Client: The target is small ribosomal subunit protein bS6 from Planctomycetota: MLQTGTYEGMFVLEPTLAGKDWNKVVEHVHGLATKHGAEILASNKWGDRKLAYEIGGHKRGAYMLLYFKGDTQLVTKIDREAQLSDIVLRHVLVRVEAVPPPEEQVAPVPPSAADRK

The starting nanobody, numbered sequentially like the target, is: EVQLQASGGGLVQAGGSLRLSCAASRSLLDFKVMGWYRQAPGKQRELVASIWRSGRTRYPDSVKGRFAISRDNAENTVYLQMNSLKPEDTAVYYCNTVTLRLRQFWGQGTQVTVSS

Predicted structure:
């Protein structure tokens, strides 16, 4: 029996492409999930942040927070597609119980809040 | 673990060409991106070329049109063809990769010296 789950994805995206045409980058990232039948529940632009290390000449990335629902087996495929994408520099997918309220989906202020332990 | 062995550096006259090689200890298909960086004395390390899994390449303006990155997946090797070399291209050149699991590895440098 296939199981459906709700997932949070943090995507760090190629900043030149994101700066040039954000909508195209959004279509790409959403497509990684929807190609495999996932439903996009929420999508948020978190903005530009420094990387811990340079990837292919990029010192910064554009962050996107995504919530989607799909078959648990689809997450493995989405994970692999994100690994192989030239647009996705980094990503983390985590299963969550529910999509949080919209106010909890926005980037912390300041953007470097992830540095707080 | 990934080991990268850079070679092909040397002394060359301005206007000349060199081809650098970077042999990887693993399949290039395990990498998200490979690249060449250079560092001249007193300067920060800078990208000179990268090649992404799709085959897409990236170059800074300083070398665009003169340098070309390529790969041979069968030989697990990435190349940097450097043409129309200038004295300002003098630097230690480093091969770099970021794997699909986002671990970064560097090769040892190879010296390129371009005389006027």

Consultant: None of these binders has been made or tested, so every structure and binding effect is a prediction.

Client: Binder Lys32, in CDR1, hydrogen-bonds to the target backbone at Ala82, Gln83, Ser85 and Val88 and rests against Leu89. Binder Arg56, in CDR2, grazes target Glu14 and Asp86. What consequence do K32Y and R56H have?

Consultant: Predicted binding becomes much weaker, with no reliable pose. Lysine's ammonium group can serve several backbone carbonyls at once, which tyrosine cannot, though either mutation could be responsible.

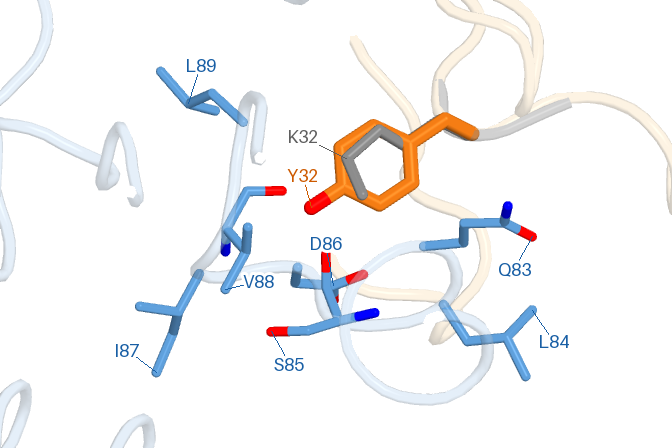
K32Y overlaid on the earlier pose near target Gln83 to Leu89, with the old side chain gray, the new one orange and the target blue. These views use one predicted model apiece and draw its polar contacts as dashes; the text counts only contacts that most of the models share.

Client: Binder Val33 touches target Gly56, and binder Trp52 lies against target Ile55, Gly56, His58 and Leu89. Summarise the effect of V33P with W52R.

Consultant: Greatly reduced binding is predicted, and the placement becomes uncertain. Arginine may cover that largely nonpolar patch poorly, and proline may distort CDR1.

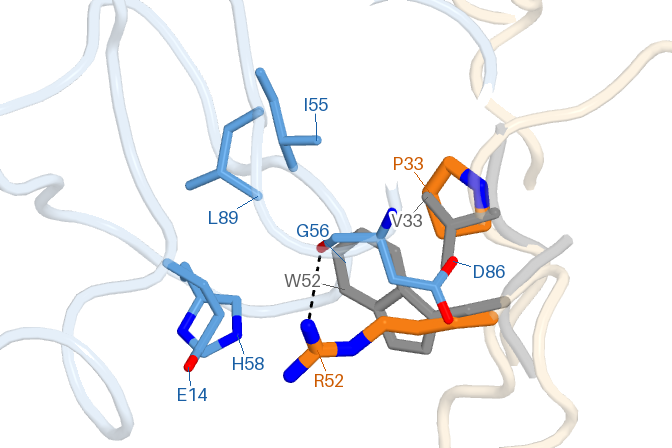
W52R and V33P near target Ile55, Gly56, His58 and Leu89.

Client: In CDR3, Leu100 contacts target Leu84, and Gln104 brushes target Tyr53 and Glu54. What do L100Y and Q104Y, together with K32Y, do to affinity?

Consultant: They sharply reduce predicted affinity, leaving no dependable pose. Losing Lys32's backbone bonds is again a plausible cause, but isn't isolated.

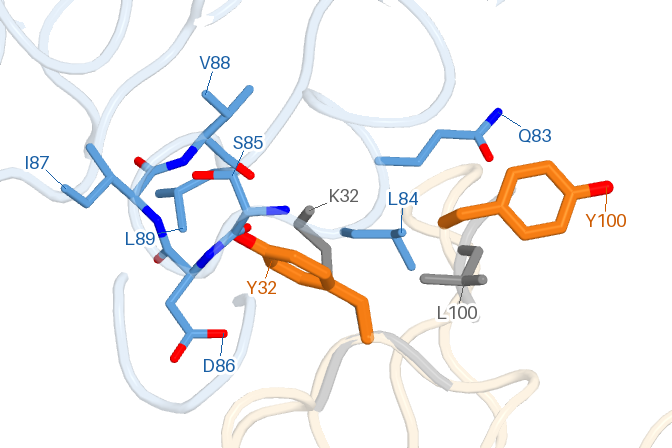
K32Y and L100Y overlaid on the earlier pose near target Gln83, Leu84 and Leu89.

Client: Binder Leu29 has no lasting contact, while Val33 meets target Gly56. Would binding be better or worse after L29S and V33A?

Consultant: Neither; it is predicted to be similar. Ala33 only skims target Gly56, and small gains and losses elsewhere seem to cancel. The starting design remains the baseline.

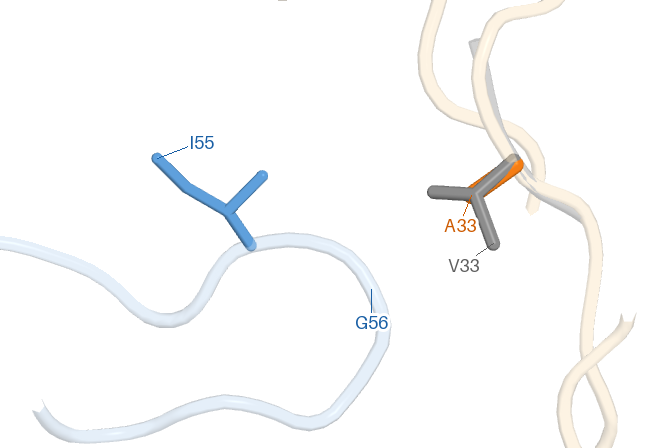
V33A beside target Ile55 and Gly56.

Client: Binder Arg53, in CDR2, lightly touches target Leu84 and Asp86. Does R53D improve binding?

Consultant: No, predicted binding is far worse, without a trustworthy pose. The new carboxylate may repel target Asp86, so even a light contact can constrain charge.

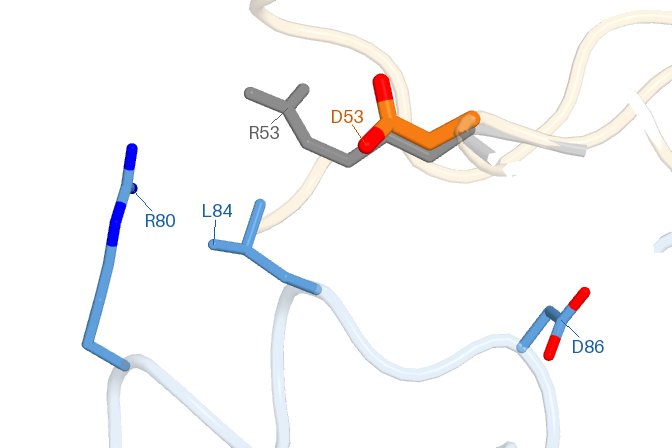
R53D near target Arg80, Leu84 and Asp86.

Client: Take those backbone-bonding and Leu84-facing binder positions together. True or false: K32R, R53K and L100D would outperform the baseline.

Consultant: False, the variant is predicted to underperform badly, with no settled pose. Arginine may fit Lys32's site poorly despite its charge, and aspartate is an unlikely partner for target Leu84.

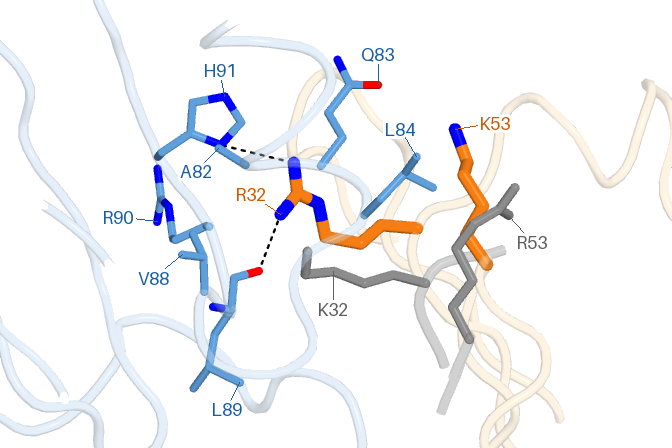
K32R and R53K near target Ala82, Gln83, Leu84 and Val88.

Client: Binder Ser54 hydrogen-bonds to target Asp86, Arg56 grazes it, and Arg103 has no stable contact. What follows from S54I, R56H and R103L?

Consultant: Modelled binding becomes weaker, and the pose is uncertain. Removing both a hydroxyl and a positive charge may leave target Asp86 short of partners.

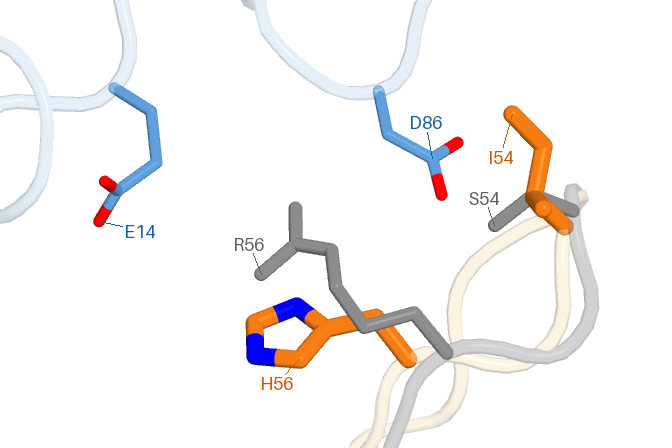
S54I and R56H near target Glu14 and Asp86.

Client: Binder Ser50 touches and hydrogen-bonds to target Gly56's backbone; binder Arg58 does both with target His58. Summarise S50E and R58L combined with K32R.

Consultant: Predicted binding is greatly reduced, and no convincing pose emerges. Glutamate may crowd the target's glycine loop, or Arg32 may disrupt the backbone bonds.

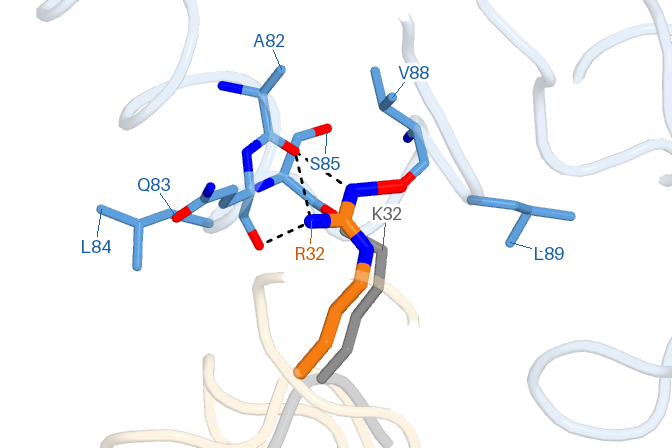
K32R near target Ala82, Gln83, Ser85 and Val88.

Client: What does R58L alone, replacing that partner of target His58, do to affinity?

Consultant: It raises predicted affinity and becomes the baseline. Leu58 lies against target Gly57 and His58, and binder Arg53 gains a backbone hydrogen bond with target Asp86. Nonpolar contact apparently suffices here, so the previous variant's trouble probably lay in its other mutations.

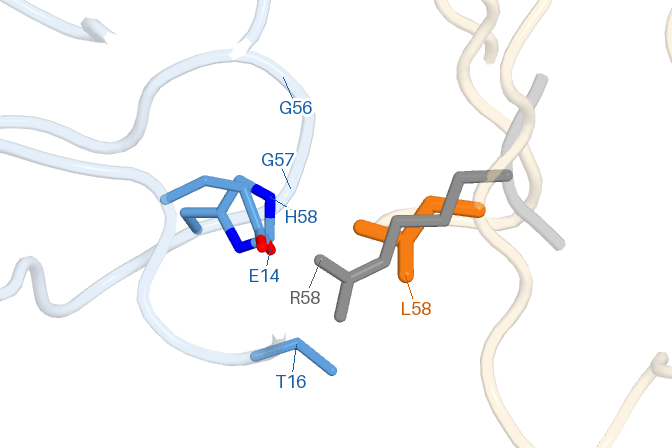
R58L beside target Gly56, Gly57 and His58.

Client: Binder Leu100 now touches target Gln83 and Leu84. Better or worse after L100F?

Consultant: Worse, the predictions say. Phe100 keeps both contacts and binder Leu102 reaches target Ile55, but binder Tyr37 loses its packing against target Glu54, and the Arg53 bond goes. The ring may shift the binder in this setting.

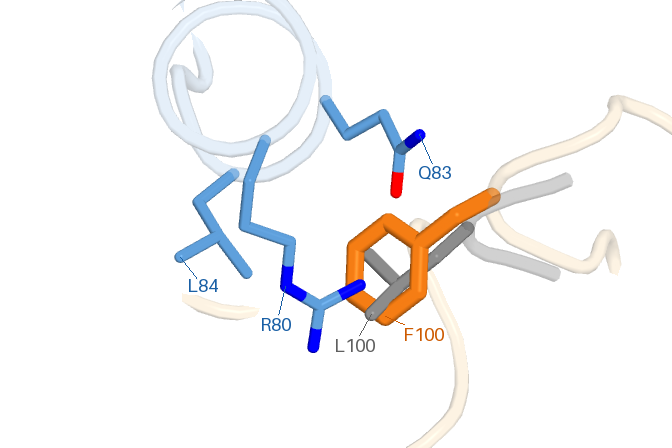
L100F near target Arg80, Gln83 and Leu84.

Client: Does S50K, replacing the serine bonded to target Gly56, strengthen binding?

Consultant: No, it is predicted to bind far worse, with no reliable placement. As this mutation stands alone, it suggests there is little room for a long side chain against that loop.

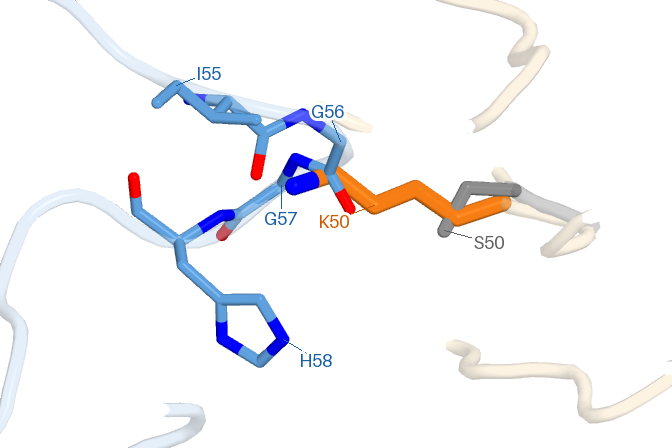
S50K overlaid on the earlier pose near target Ile55 to His58.

Client: Binder Lys32 still bonds to the target backbone, and Trp52 still covers target Ile55 and Leu89. True or false: K32I with W52H would beat the baseline.

Consultant: False, it is expected to fall far short, lacking a credible pose. Isoleucine's side chain cannot hydrogen-bond and histidine covers less surface; either could matter.

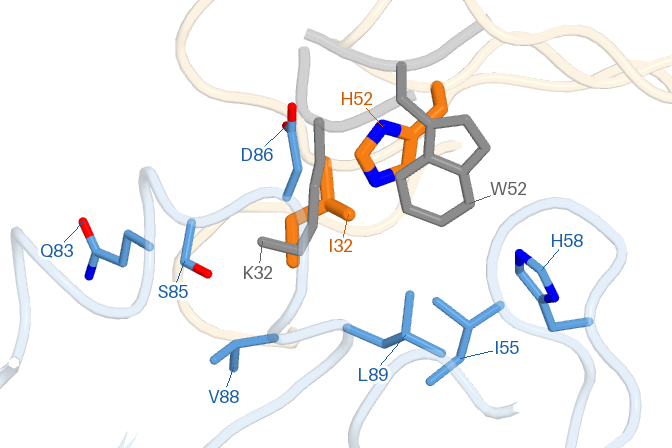
W52H and K32I near target Ile55, His58, Ser85 and Leu89.

Client: Binder Leu102 rests on target Arg90. What consequence does L102M have, paired with W52K at the tryptophan over that patch?

Consultant: Predicted binding becomes weaker. Lys52 touches target Asp86 instead of the tryptophan's partners, and binder Arg53 and Ser54 lose backbone bonds with Asp86. Met102 adds target Leu89 and a backbone bond to Tyr53, apparently too little to compensate.

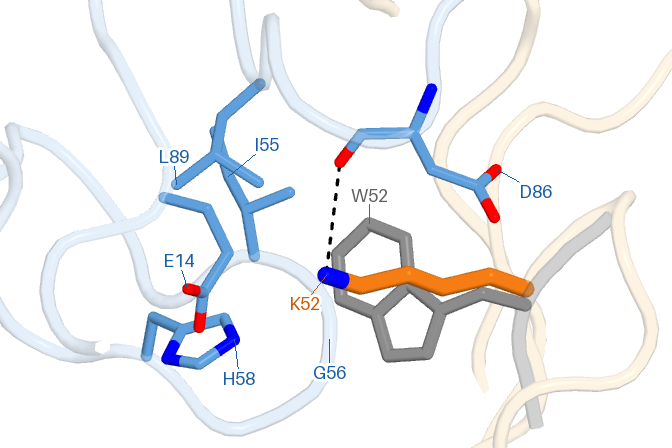
W52K near target Ile55, His58, Asp86 and Leu89.

Client: Summarise L102P with R103E, changing that Arg90 contact and its unengaged neighbour in CDR3.

Consultant: Enhanced binding is predicted, making this the baseline. Pro102 keeps target Arg90, Glu103 brushes target Tyr53, and binder Gln104 settles against Tyr53, though binder Leu58 leaves Gly57. Proline may stiffen the loop, or the charge reversal may suit Arg90's surroundings.

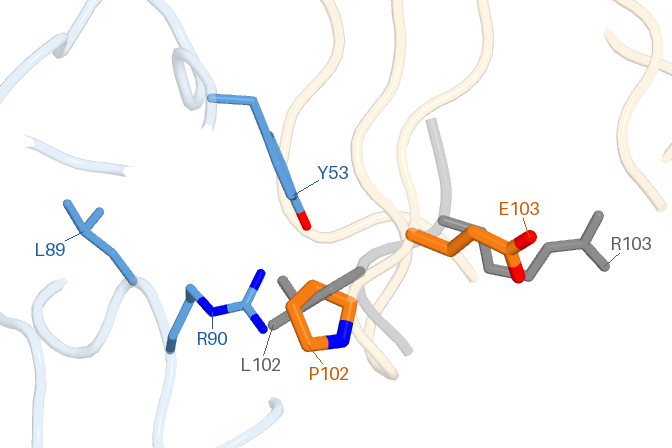
L102P and R103E near target Tyr53, Leu89 and Arg90.

Client: Binder Pro102 touches target Arg90, and Leu100 touches target Gln83 and Leu84. What do P102L and L100F do to affinity?

Consultant: They reduce predicted affinity considerably. Both positions keep their partners, while binder Val98 loses target Ile55 and minor contacts form elsewhere. The contacts don't explain so large a drop.

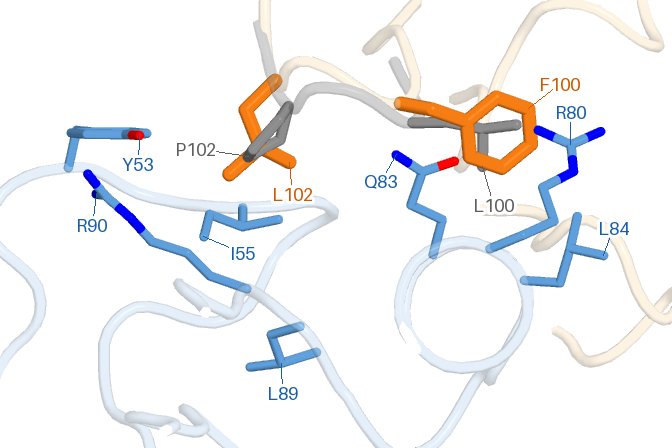
P102L and L100F near target Ile55, Gln83, Leu84 and Arg90.

Client: Binder Lys32 and Ser50 bond to the target backbone, and Gln104 lies on target Tyr53. Better or worse after K32Q, S50L and Q104H?

Consultant: Much worse, by prediction, with no dependable pose. Glutamine lacks lysine's charge, and leucine may crowd target Gly56, but their effects can't be separated.

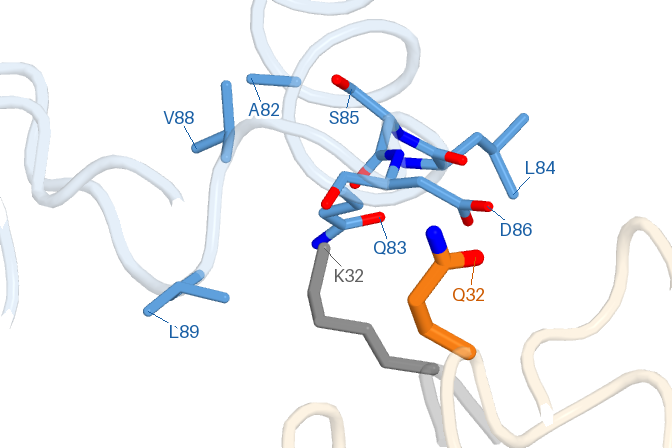
K32Q overlaid on the earlier pose near target Gln83, Ser85 and Val88.

Client: With Pro102 retained, does L100F alone, facing target Gln83 and Leu84, help?

Consultant: No, predicted binding falls steeply. Phe100 keeps only target Gln83. Binder Arg56 gains a salt bridge to target Asp86, but the Tyr37 bond to Glu54 and Ser54's backbone bond with Asp86 disappear, and binder Arg53 nears the like-charged target Arg80. Again the ring seems to shift the interface.

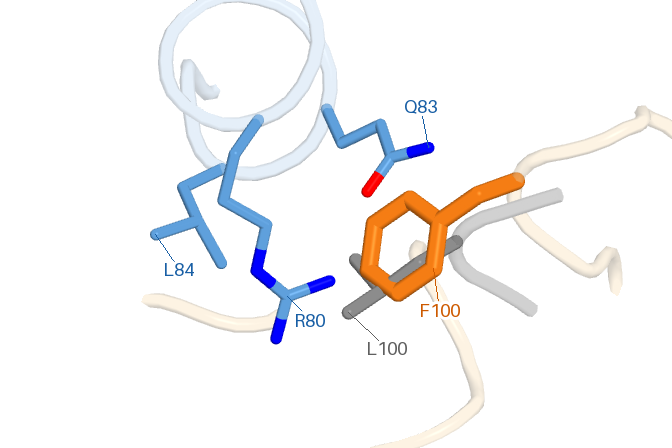
L100F beside target Arg80, Gln83 and Leu84.

Client: Binder Leu58 now just skims target Gly56 and His58, Val98 touches target Ile55, and Leu100 meets Gln83 and Leu84. True or false: L58R, V98E and L100F would outperform the baseline.

Consultant: True, the variant is predicted to outperform it, and all three mutations stay. Glu98 keeps target Ile55 and forms a salt bridge with target Arg90. Arg58 remains peripheral, and Phe100 touches Gln83. Binder Lys32 regains its bond to target Ala82, while Ser50 loses Gly56. The salt bridge is a plausible explanation, since L100F alone lowered predicted binding, but no variant isolates it.

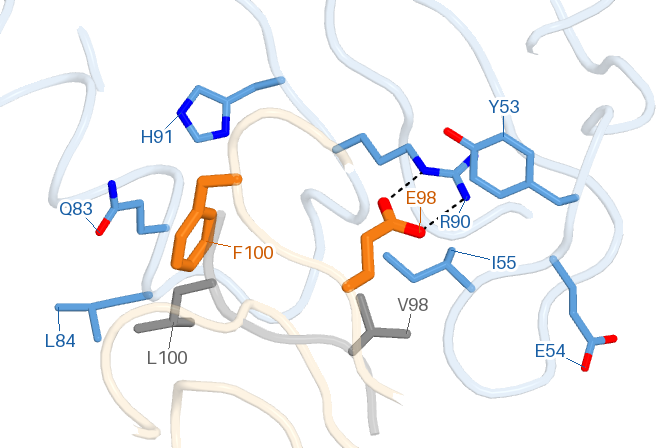
V98E and L100F near target Ile55, Gln83, Leu84 and Arg90.

Client: Which design is best overall?

Consultant: That one, with a confidently modelled interface and far stronger predicted binding than the start. It carries V98E, L100F, L102P and R103E, with Arg58 restored: EVQLQASGGGLVQAGGSLRLSCAASRSLLDFKVMGWYRQAPGKQRELVASIWRSGRTRYPDSVKGRFAISRDNAENTVYLQMNSLKPEDTAVYYCNTETFRPEQFWGQGTQVTVSS

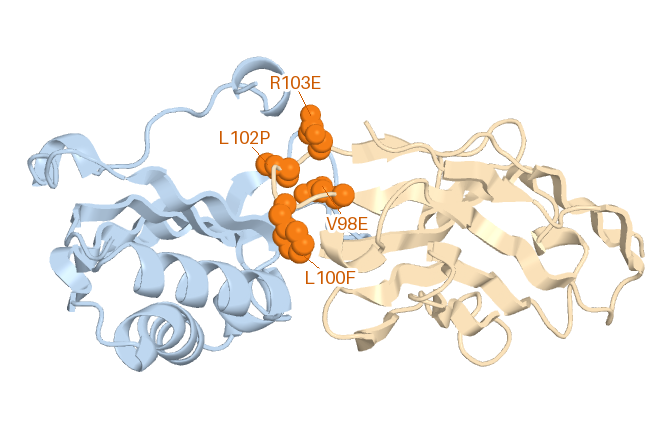
The whole final complex, with the target pale blue, the binder pale orange and side chains differing from the start as orange spheres.

Client: What does this target want from a binder?

Consultant: The predictions favor Lys32 against the target backbone from Ala82 to Val88, and a broad aromatic, Trp52, over target Ile55 and Leu89. Every variant replacing either fared worse, though always alongside other mutations. Framework Tyr37 and Leu47 hold the target's Glu54 to Gly57 stretch, while target Asp86 suits donors and positive charge, supplied by Ser54 and Arg56.

In CDR3, they favor acidic Glu98 and compact Pro102 beside target Arg90, with Gln104 against target Tyr53. Binder position 58 accepts leucine or arginine, depending on context. They disfavor larger side chains at binder position 50, aspartate at 53, and phenylalanine at 100 unless accompanied by Glu98 and Arg58.